Student: A helix in my target, RNA polymerase subunit sigma-70 from Actinomycetes, presents a charged arginine right beside a patch of leucines. I have a nanobody design for that site.

The target sequence is: MAVETTEYLGMLRRMIRAAGRRVADADELEMAALLDLRDELEAAVRLAVLGQRATLGRSWAWVGSALGITRQAAQQRYGRTTPTKETE

The starting nanobody is: QVQLVESGGGLVQPGGSLRLSCVASGFTFSKRYPNVMGWFRQAPGKEREGLSLILLDGPALTSYSDSVKGRFTISRDNAKNTVYLQMNSLKPEDTAVYYCVAYKIGPSVEYEYWGQGTQVTVSS

Backbone model:
């Protein structure tokens, strides 16, 4: 059964909070596994930004607003220099 | 050496169809296979335009720009390291050089490679 994206993200948020609580008194292997989840989340954000930019044509200003950072910060963190950017 | 090779371009009449292929090769243990591939195009005097992306490392999730949605279909054949773009109901406005692109997306972008491009010309 499919769930709405917002509901899906809410479920994931709750699971991440629970994971932090469980690992707070865990050993090195569980700490490493938690950090792997942080890396997976960063990869997911980067994939989302690629989709918004590449197929939906969103500006870096749009990305910045959505992520709560400046246009320049969004471009520095998620962007690569391209000829089309420079010609605008 | 990583390479992306496009094929299937050419001259076609309006309303016609073409199927582009992009074969990815040259990946090694130290430079792993892409997890995203897709298609862009660039017409003379215009900015490069993203058309479609497809995930390679899970369910075949796809996305499309509004300009091609409903007319173009991206698909993959993981056994052949190949991605396709089926282009139907072609219009003169689709005339452009079509580029295949491959990304390895993780906590950072490990790489982004582009093919040489293949020309598509839609002319009556």

How do they meet?

Tutor: All structures and binding outcomes here are computed, and none has been measured. Numbering is sequential along each chain and follows no antibody scheme. The binder's L53 and L55 in CDR2, with Y103 and I105 in CDR3, cover target L47 and L50. Binder P107 hydrogen-bonds through its backbone to that arginine, R46. On either side, binder S63 hydrogen-bonds to target T55, and binder E112 forms a salt bridge with target R80.

Student: Explain what V to M at binder position 36 does to binding.

Tutor: It leaves predicted binding about unchanged. This CDR1 valine only grazes target L47 and L50, while the longer methionine rests against L47. The pose shifts, and binder P34 gains contact with L47 as binder L55 loses it, so gains and losses may cancel. The replacement is not kept.

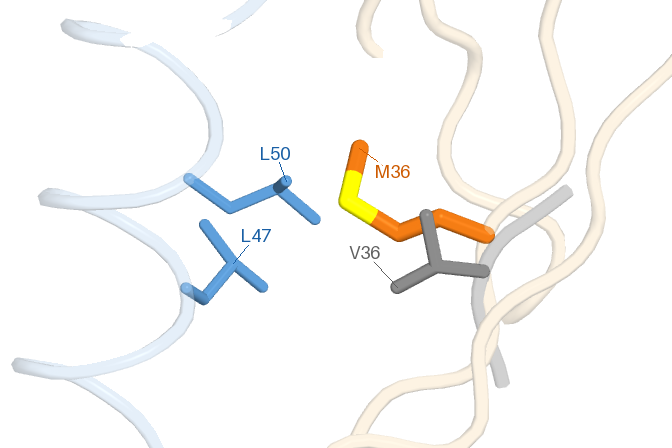
V to M at position 36 beside target L47 and L50, with the old side chain gray, the new one orange and target residues blue. These views use one predicted model apiece and draw its polar contacts as dashes; only those that persist from model to model count as bonds in the text.

Student: How should Y to M at position 103 rank against the starting design?

Tutor: Below it in predicted binding. The tyrosine lies against target L50, and with methionine no reliable pose emerges. A flexible chain may be a poor substitute for that broad ring.

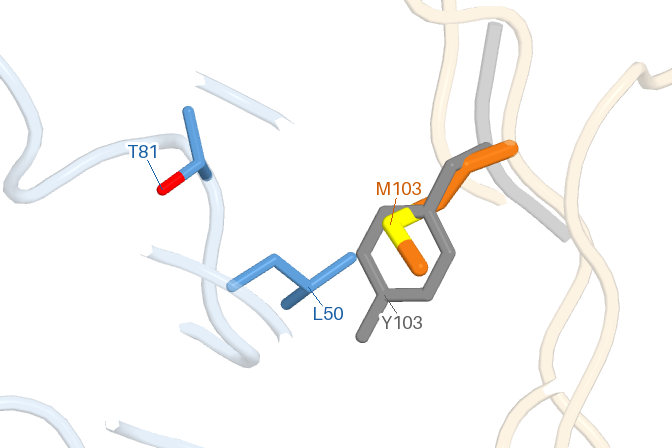
Y to M at position 103, with target L50 and T81.

Student: How does it look to combine L to F at position 55, Y to F at 103, I to F at 105 and P to W at 107?

Tutor: Poor; predicted binding deteriorates. The original residues line the target helix from D39 to L50, and the variant cannot be placed with confidence. The added bulk may crowd the helix, but no single replacement can be blamed.

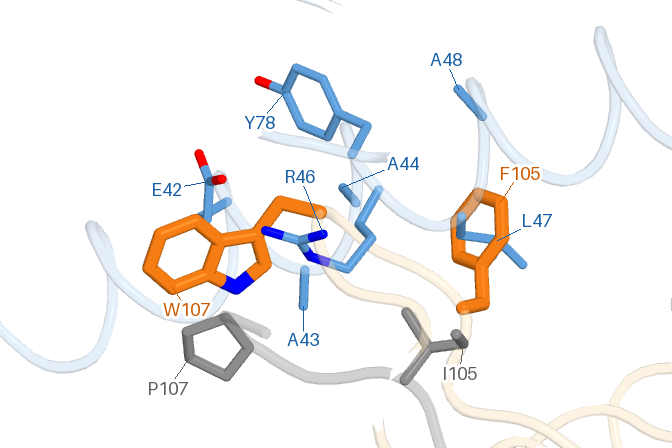
I to F at position 105 and P to W at 107, laid onto the earlier pose near target E42, A43, R46 and L47.

Student: I need a binder at least as good as the start. Does L to A at position 53 clear that bar?

Tutor: No, it is predicted to fall short. The leucine touches target L50 and T55, which alanine is probably too short to span. The variant has no convincing pose.

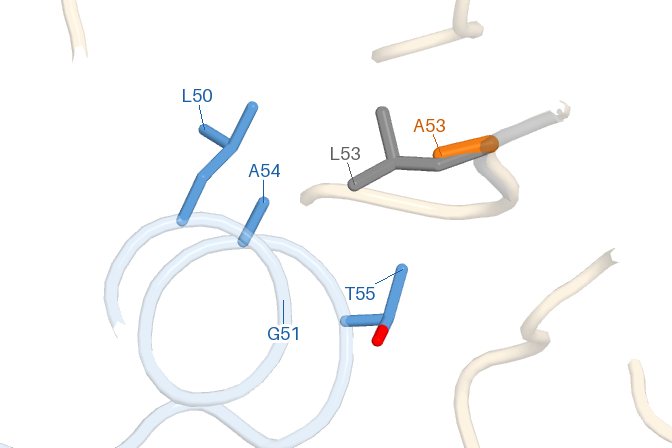
L to A at position 53, laid onto the earlier pose beside target L50, G51, A54 and T55.

Student: What does P to Q at position 107 do?

Tutor: It impairs predicted binding. Besides its backbone bond to target R46, proline nestles against target D39 and E42. Glutamine leaves the pose uncertain, perhaps because proline's ring holds CDR3 in shape.

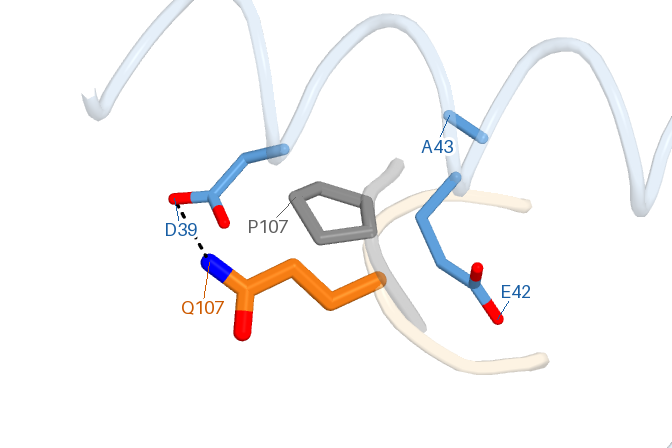
P to Q at position 107, with target D39, E42 and A43.

Student: Where does L to F at position 55 rank on its own?

Tutor: About level with the start in predicted binding, so it is not kept. Either hydrophobic side chain meets target L47. In the shifted pose, binder R32 gains salt bridges to target D36 and E40, but binder P107 loses its bond to target R46, possibly an even trade.

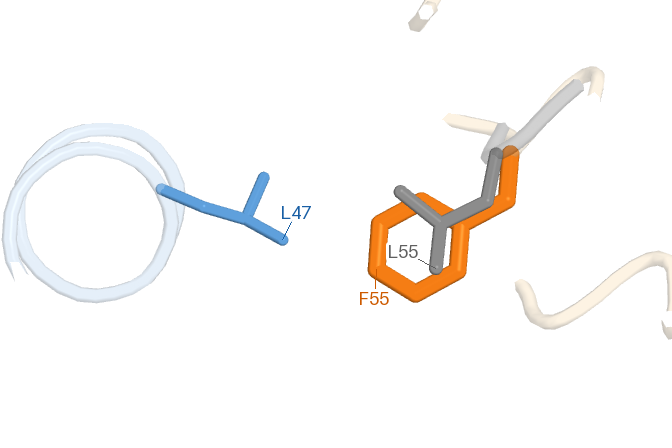
L to F at position 55, with target L47.

Student: How does P to I at position 107 look?

Tutor: Poor, with weaker binding expected. Proline's fit against target D39, E42 and R46 gives way to an unresolved pose. Since polar and hydrophobic replacements both lose, its shape probably matters more than its greasiness.

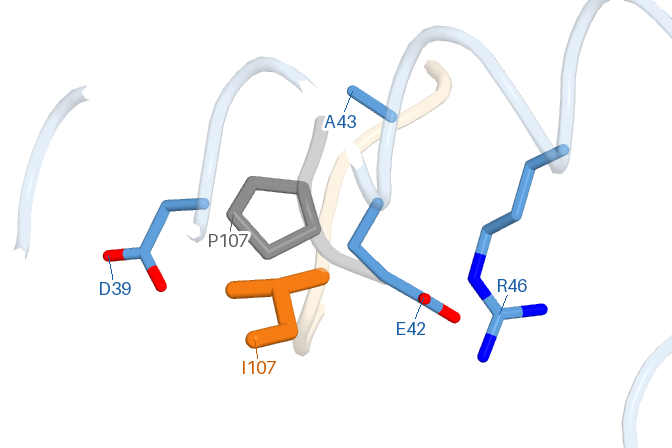
P to I at position 107, with target D39, E42, A43 and R46.

Student: Does E to M at position 110 at least match the start?

Tutor: Yes, and it far surpasses it in predicted binding. This CDR3 glutamate has no lasting target contact, whereas methionine lies against target L50 and R80 and makes a backbone-to-backbone hydrogen bond with target T81. Its long nonpolar chain seems suited to bridging helix and loop. The pose also shifts, bringing binder Y33 onto target E40 and A43, and binder P34 onto target L47. This becomes the best design so far.

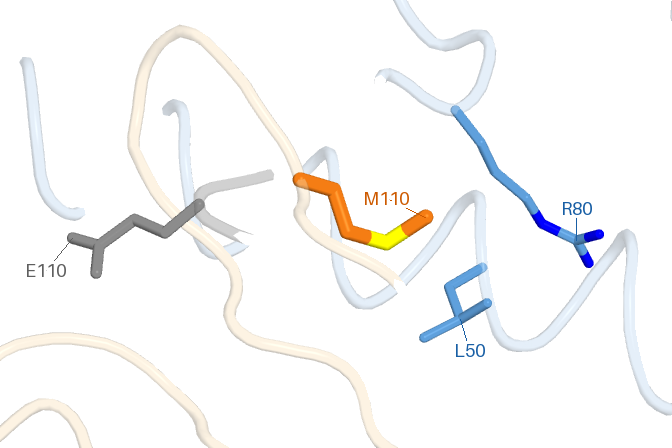
E to M at position 110 near target L50 and R80, with the old binder laid onto the new pose.

Student: With M110 carried forward, explain what E to L at position 112 does.

Tutor: It impairs modelled binding. Leucine touches target T81 but cannot keep glutamate's salt bridge with target R80. Binder M110 also leaves target L50 and R80, and its backbone bond moves from T81 to T82. The charge pair may steady this particular arrangement.

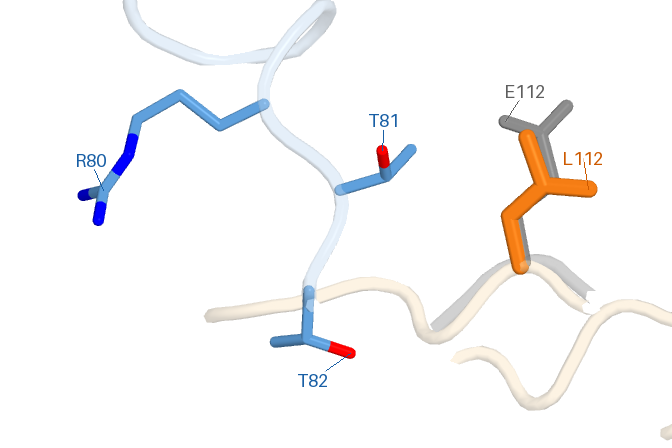
E to L at position 112, with target R80, T81 and T82.

Student: How should I rank V to A at position 36, S to N at 108, V to T at 109 and E to T at 112 together?

Tutor: Below the best design so far, by prediction. Binder A36 loses valine's contact with target L50, and binder T109 only brushes target T81, though N108 keeps a backbone bond to target R46. Binder T112 gives up the salt bridge and bonds to T81's backbone, while M110 loses that bond. Any of these losses could contribute.

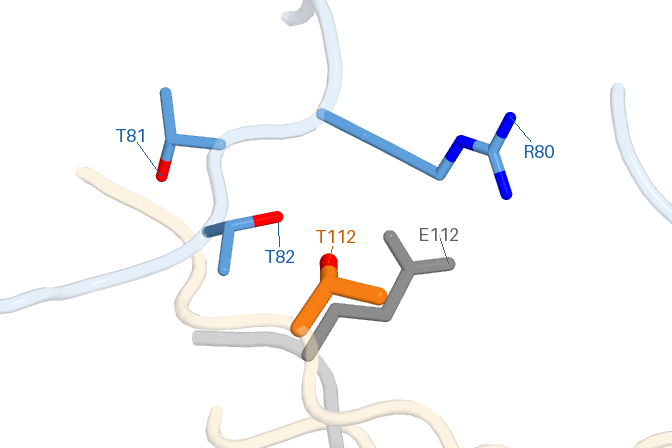
E to T at position 112, with target R80, T81 and T82.

Student: How does R to Y at position 32 look?

Tutor: Poor; computed binding weakens. This CDR1 arginine forms salt bridges with target D36 and E40 and hydrogen-bonds to D36's backbone. Tyrosine scarcely reaches E40, suggesting that this acidic patch prefers a positive partner.

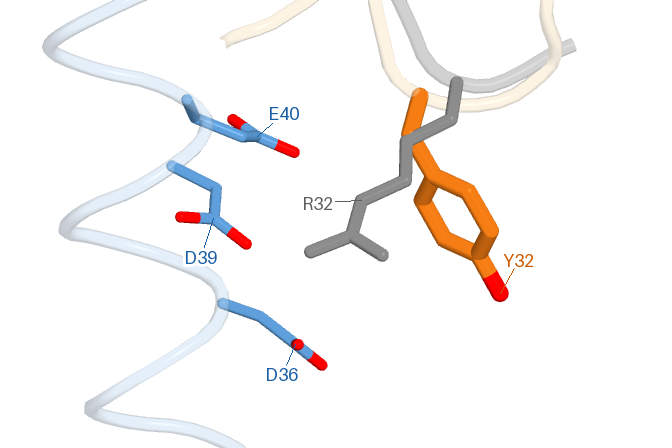
R to Y at position 32, with target D36, D39 and E40.

Student: Does a variant with I to V at position 105, P to Y at 107, M to G at 110 and E to T at 112 clear the bar?

Tutor: No, its predicted binding falls far short. Binder V105 loses target A43, and Y107 touches the helix without the backbone bond to target R46. Glycine has no side chain to offer target L50 and R80, and threonine cannot form the salt bridge. The pose shifts and CDR1 contacts go too, so the damage may be shared.

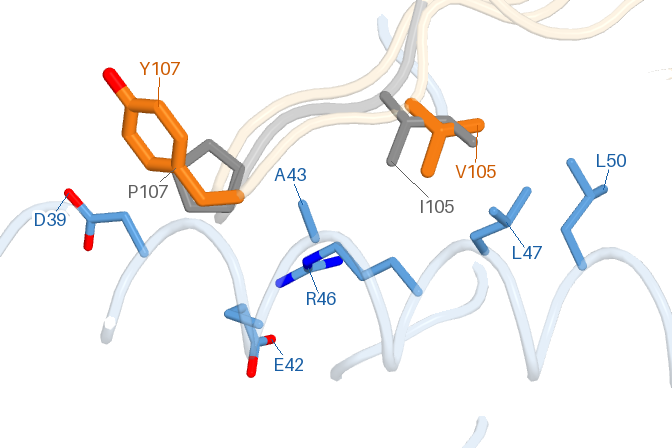
P to Y at position 107 and I to V at 105, with target D39, E42, A43, R46 and L47.

Student: What is the effect of Y to N at position 33, V to G at 36, Y to F at 103 and Y to F at 113?

Tutor: Together they greatly impair predicted binding, and no trustworthy pose remains. Beforehand, binder Y33 covers target D39, E40 and A43, binder V36 and Y103 meet target L50, and Y113 has no stable partner. Shrinking the CDR1 side chains plausibly removes packing, though that effect is not isolated.

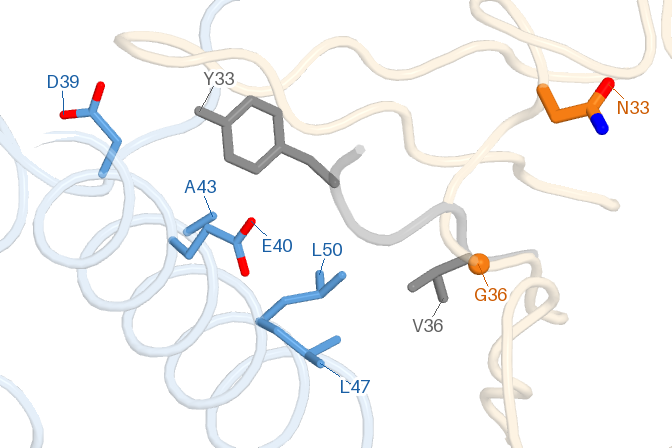
Y to N at position 33 and V to G at 36, laid onto the earlier pose near target D39, E40, A43 and L50.

Student: Where does R to Q at position 32, P to E at 34, I to M at 105 and M to S at 110 rank?

Tutor: Far below the best design so far in predicted binding. Glutamine lacks the charge that pairs with target D36 and E40, binder P34 and I105 both normally touch target L47, and serine lacks methionine's reach toward target L50. Without a dependable pose, these are only likely causes.

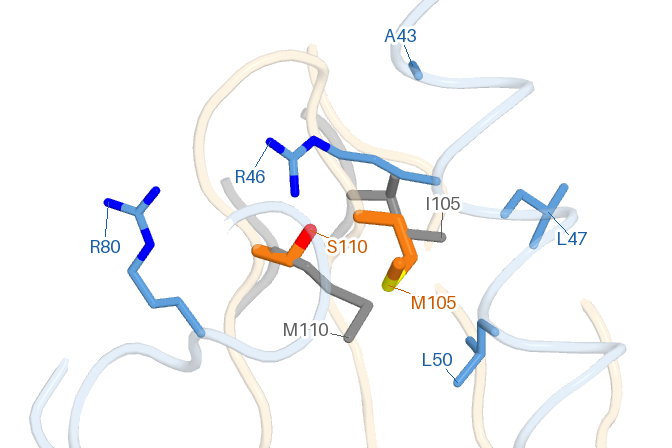
I to M at position 105 and M to S at 110, with target A43, R46, L47, L50 and R80.

Student: How does M to N at position 110 look alone?

Tutor: Poor; binding is expected to deteriorate. Asparagine loses target L50 and R80 and the backbone bond to T81, while binder Y33 and P34 lose helix contacts. This supports a preference for a long nonpolar side chain here.

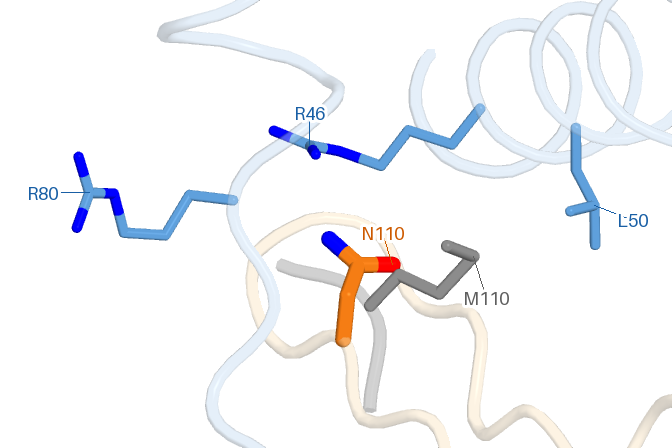
M to N at position 110, with target R46, L50 and R80.

Student: Does P to Y at position 34, K to Q at 104, E to L at 112 and Y to L at 113 hold up against the best design so far?

Tutor: Yes, it surpasses it in predicted binding, and all four replacements are carried forward. Binder Y34 covers target A43 and A44 as well as L47, although binder Y33 and V36 lose contacts. Binder L112 trades the salt bridge for packing against target T81 and backbone bonds with T82 and T84. Binder M110 also pairs with T82's backbone, while Q104 and L113 only skim T84. Since L112 alone is unfavorable, its effect seems to depend on its companions, and the credit belongs to the set.

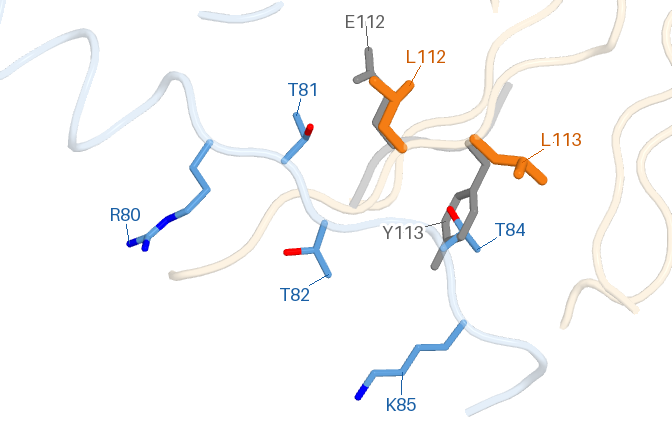
E to L at position 112 and Y to L at 113, with target R80, T81, T82, T84 and K85.

Student: Explain what Y to L at position 34, G to M at 106, V to W at 109 and L to H at 113 do.

Tutor: They sharply impair predicted binding. Binder L34 loses target A44, and binder P107 loses target E42. Yet M106 gains a backbone bond to target R46, W109 rests on target T82, and H113 hydrogen-bonds to target T84. The contacts do not explain so large a drop.

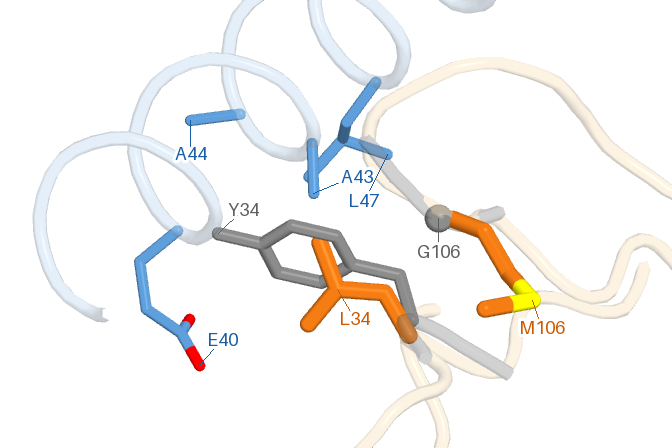
Y to L at position 34 and G to M at 106, with target E40, A43, A44 and L47.

Student: How should I rank Y to I at position 34, D to N at 57, M to E at 110 and L to E at 112?

Tutor: Far below the best design so far in modelled binding. Isoleucine misses target A44, and binder position 57 stays out of steady contact. Both glutamates touch target T81, with E112 hydrogen-bonding to it, but the backbone bonds to target T82 and T84 vanish. Losing that pairing may be costly.

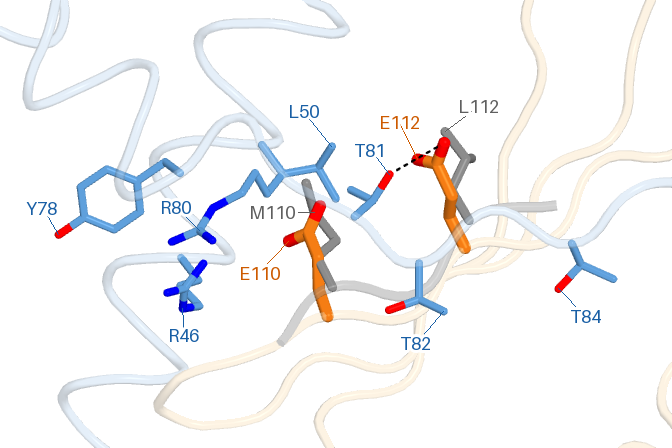
L to E at position 112 and M to E at 110, with target residues including R80, T81, T82 and T84.

Student: How does D to N at position 57 look by itself?

Tutor: Unremarkable, with predicted binding about unchanged, so it is not kept. Neither residue engages the target from this CDR2 position, which suggests that the previous drop comes from the other replacements.

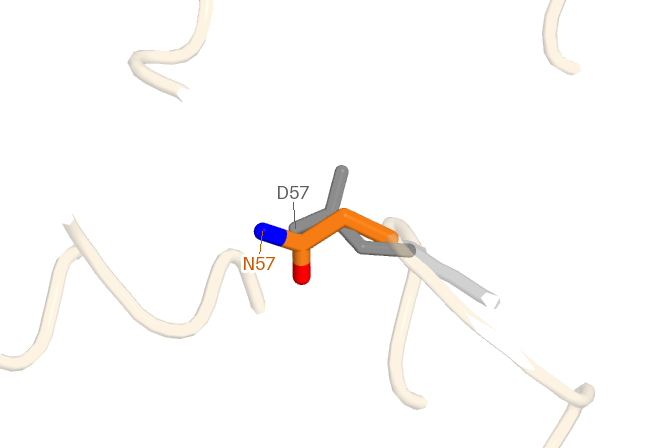
D to N at position 57, with no target residue close enough to draw.

Student: Which design is best overall?

Tutor: The one carrying Y34, Q104, M110, L112 and L113. It is predicted to bind far better than the start, with moderate confidence in its interface.

Its sequence is: QVQLVESGGGLVQPGGSLRLSCVASGFTFSKRYYNVMGWFRQAPGKEREGLSLILLDGPALTSYSDSVKGRFTISRDNAKNTVYLQMNSLKPEDTAVYYCVAYQIGPSVMYLLWGQGTQVTVSS

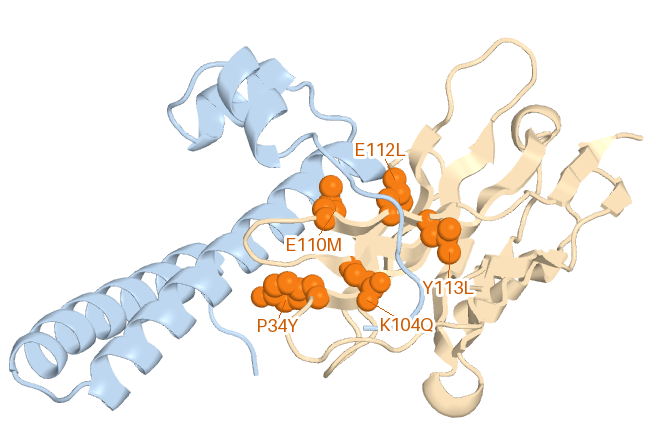
The final complex, with the target pale blue, the binder pale orange and side chains that differ from the start as orange spheres.

Student: So what does this target want from a binder?

Tutor: The predictions favor hydrophobic cover for target L47 and L50 from binder L53, Y103 and I105, with proline at 107 beside target R46 and binder S63 bonding to target T55. The clearest single gain is methionine at 110. In combination, they also favor an aromatic Y34 over target A43 and A44, and a leucine at 112, whose backbone pairs with the target loop at T82 and T84.

They argue against shrinking binder L53, replacing P107, removing the ring at 103, exchanging R32 for tyrosine, loading the helix contacts with several larger aromatics at once, or putting a tiny, polar or acidic residue at 110.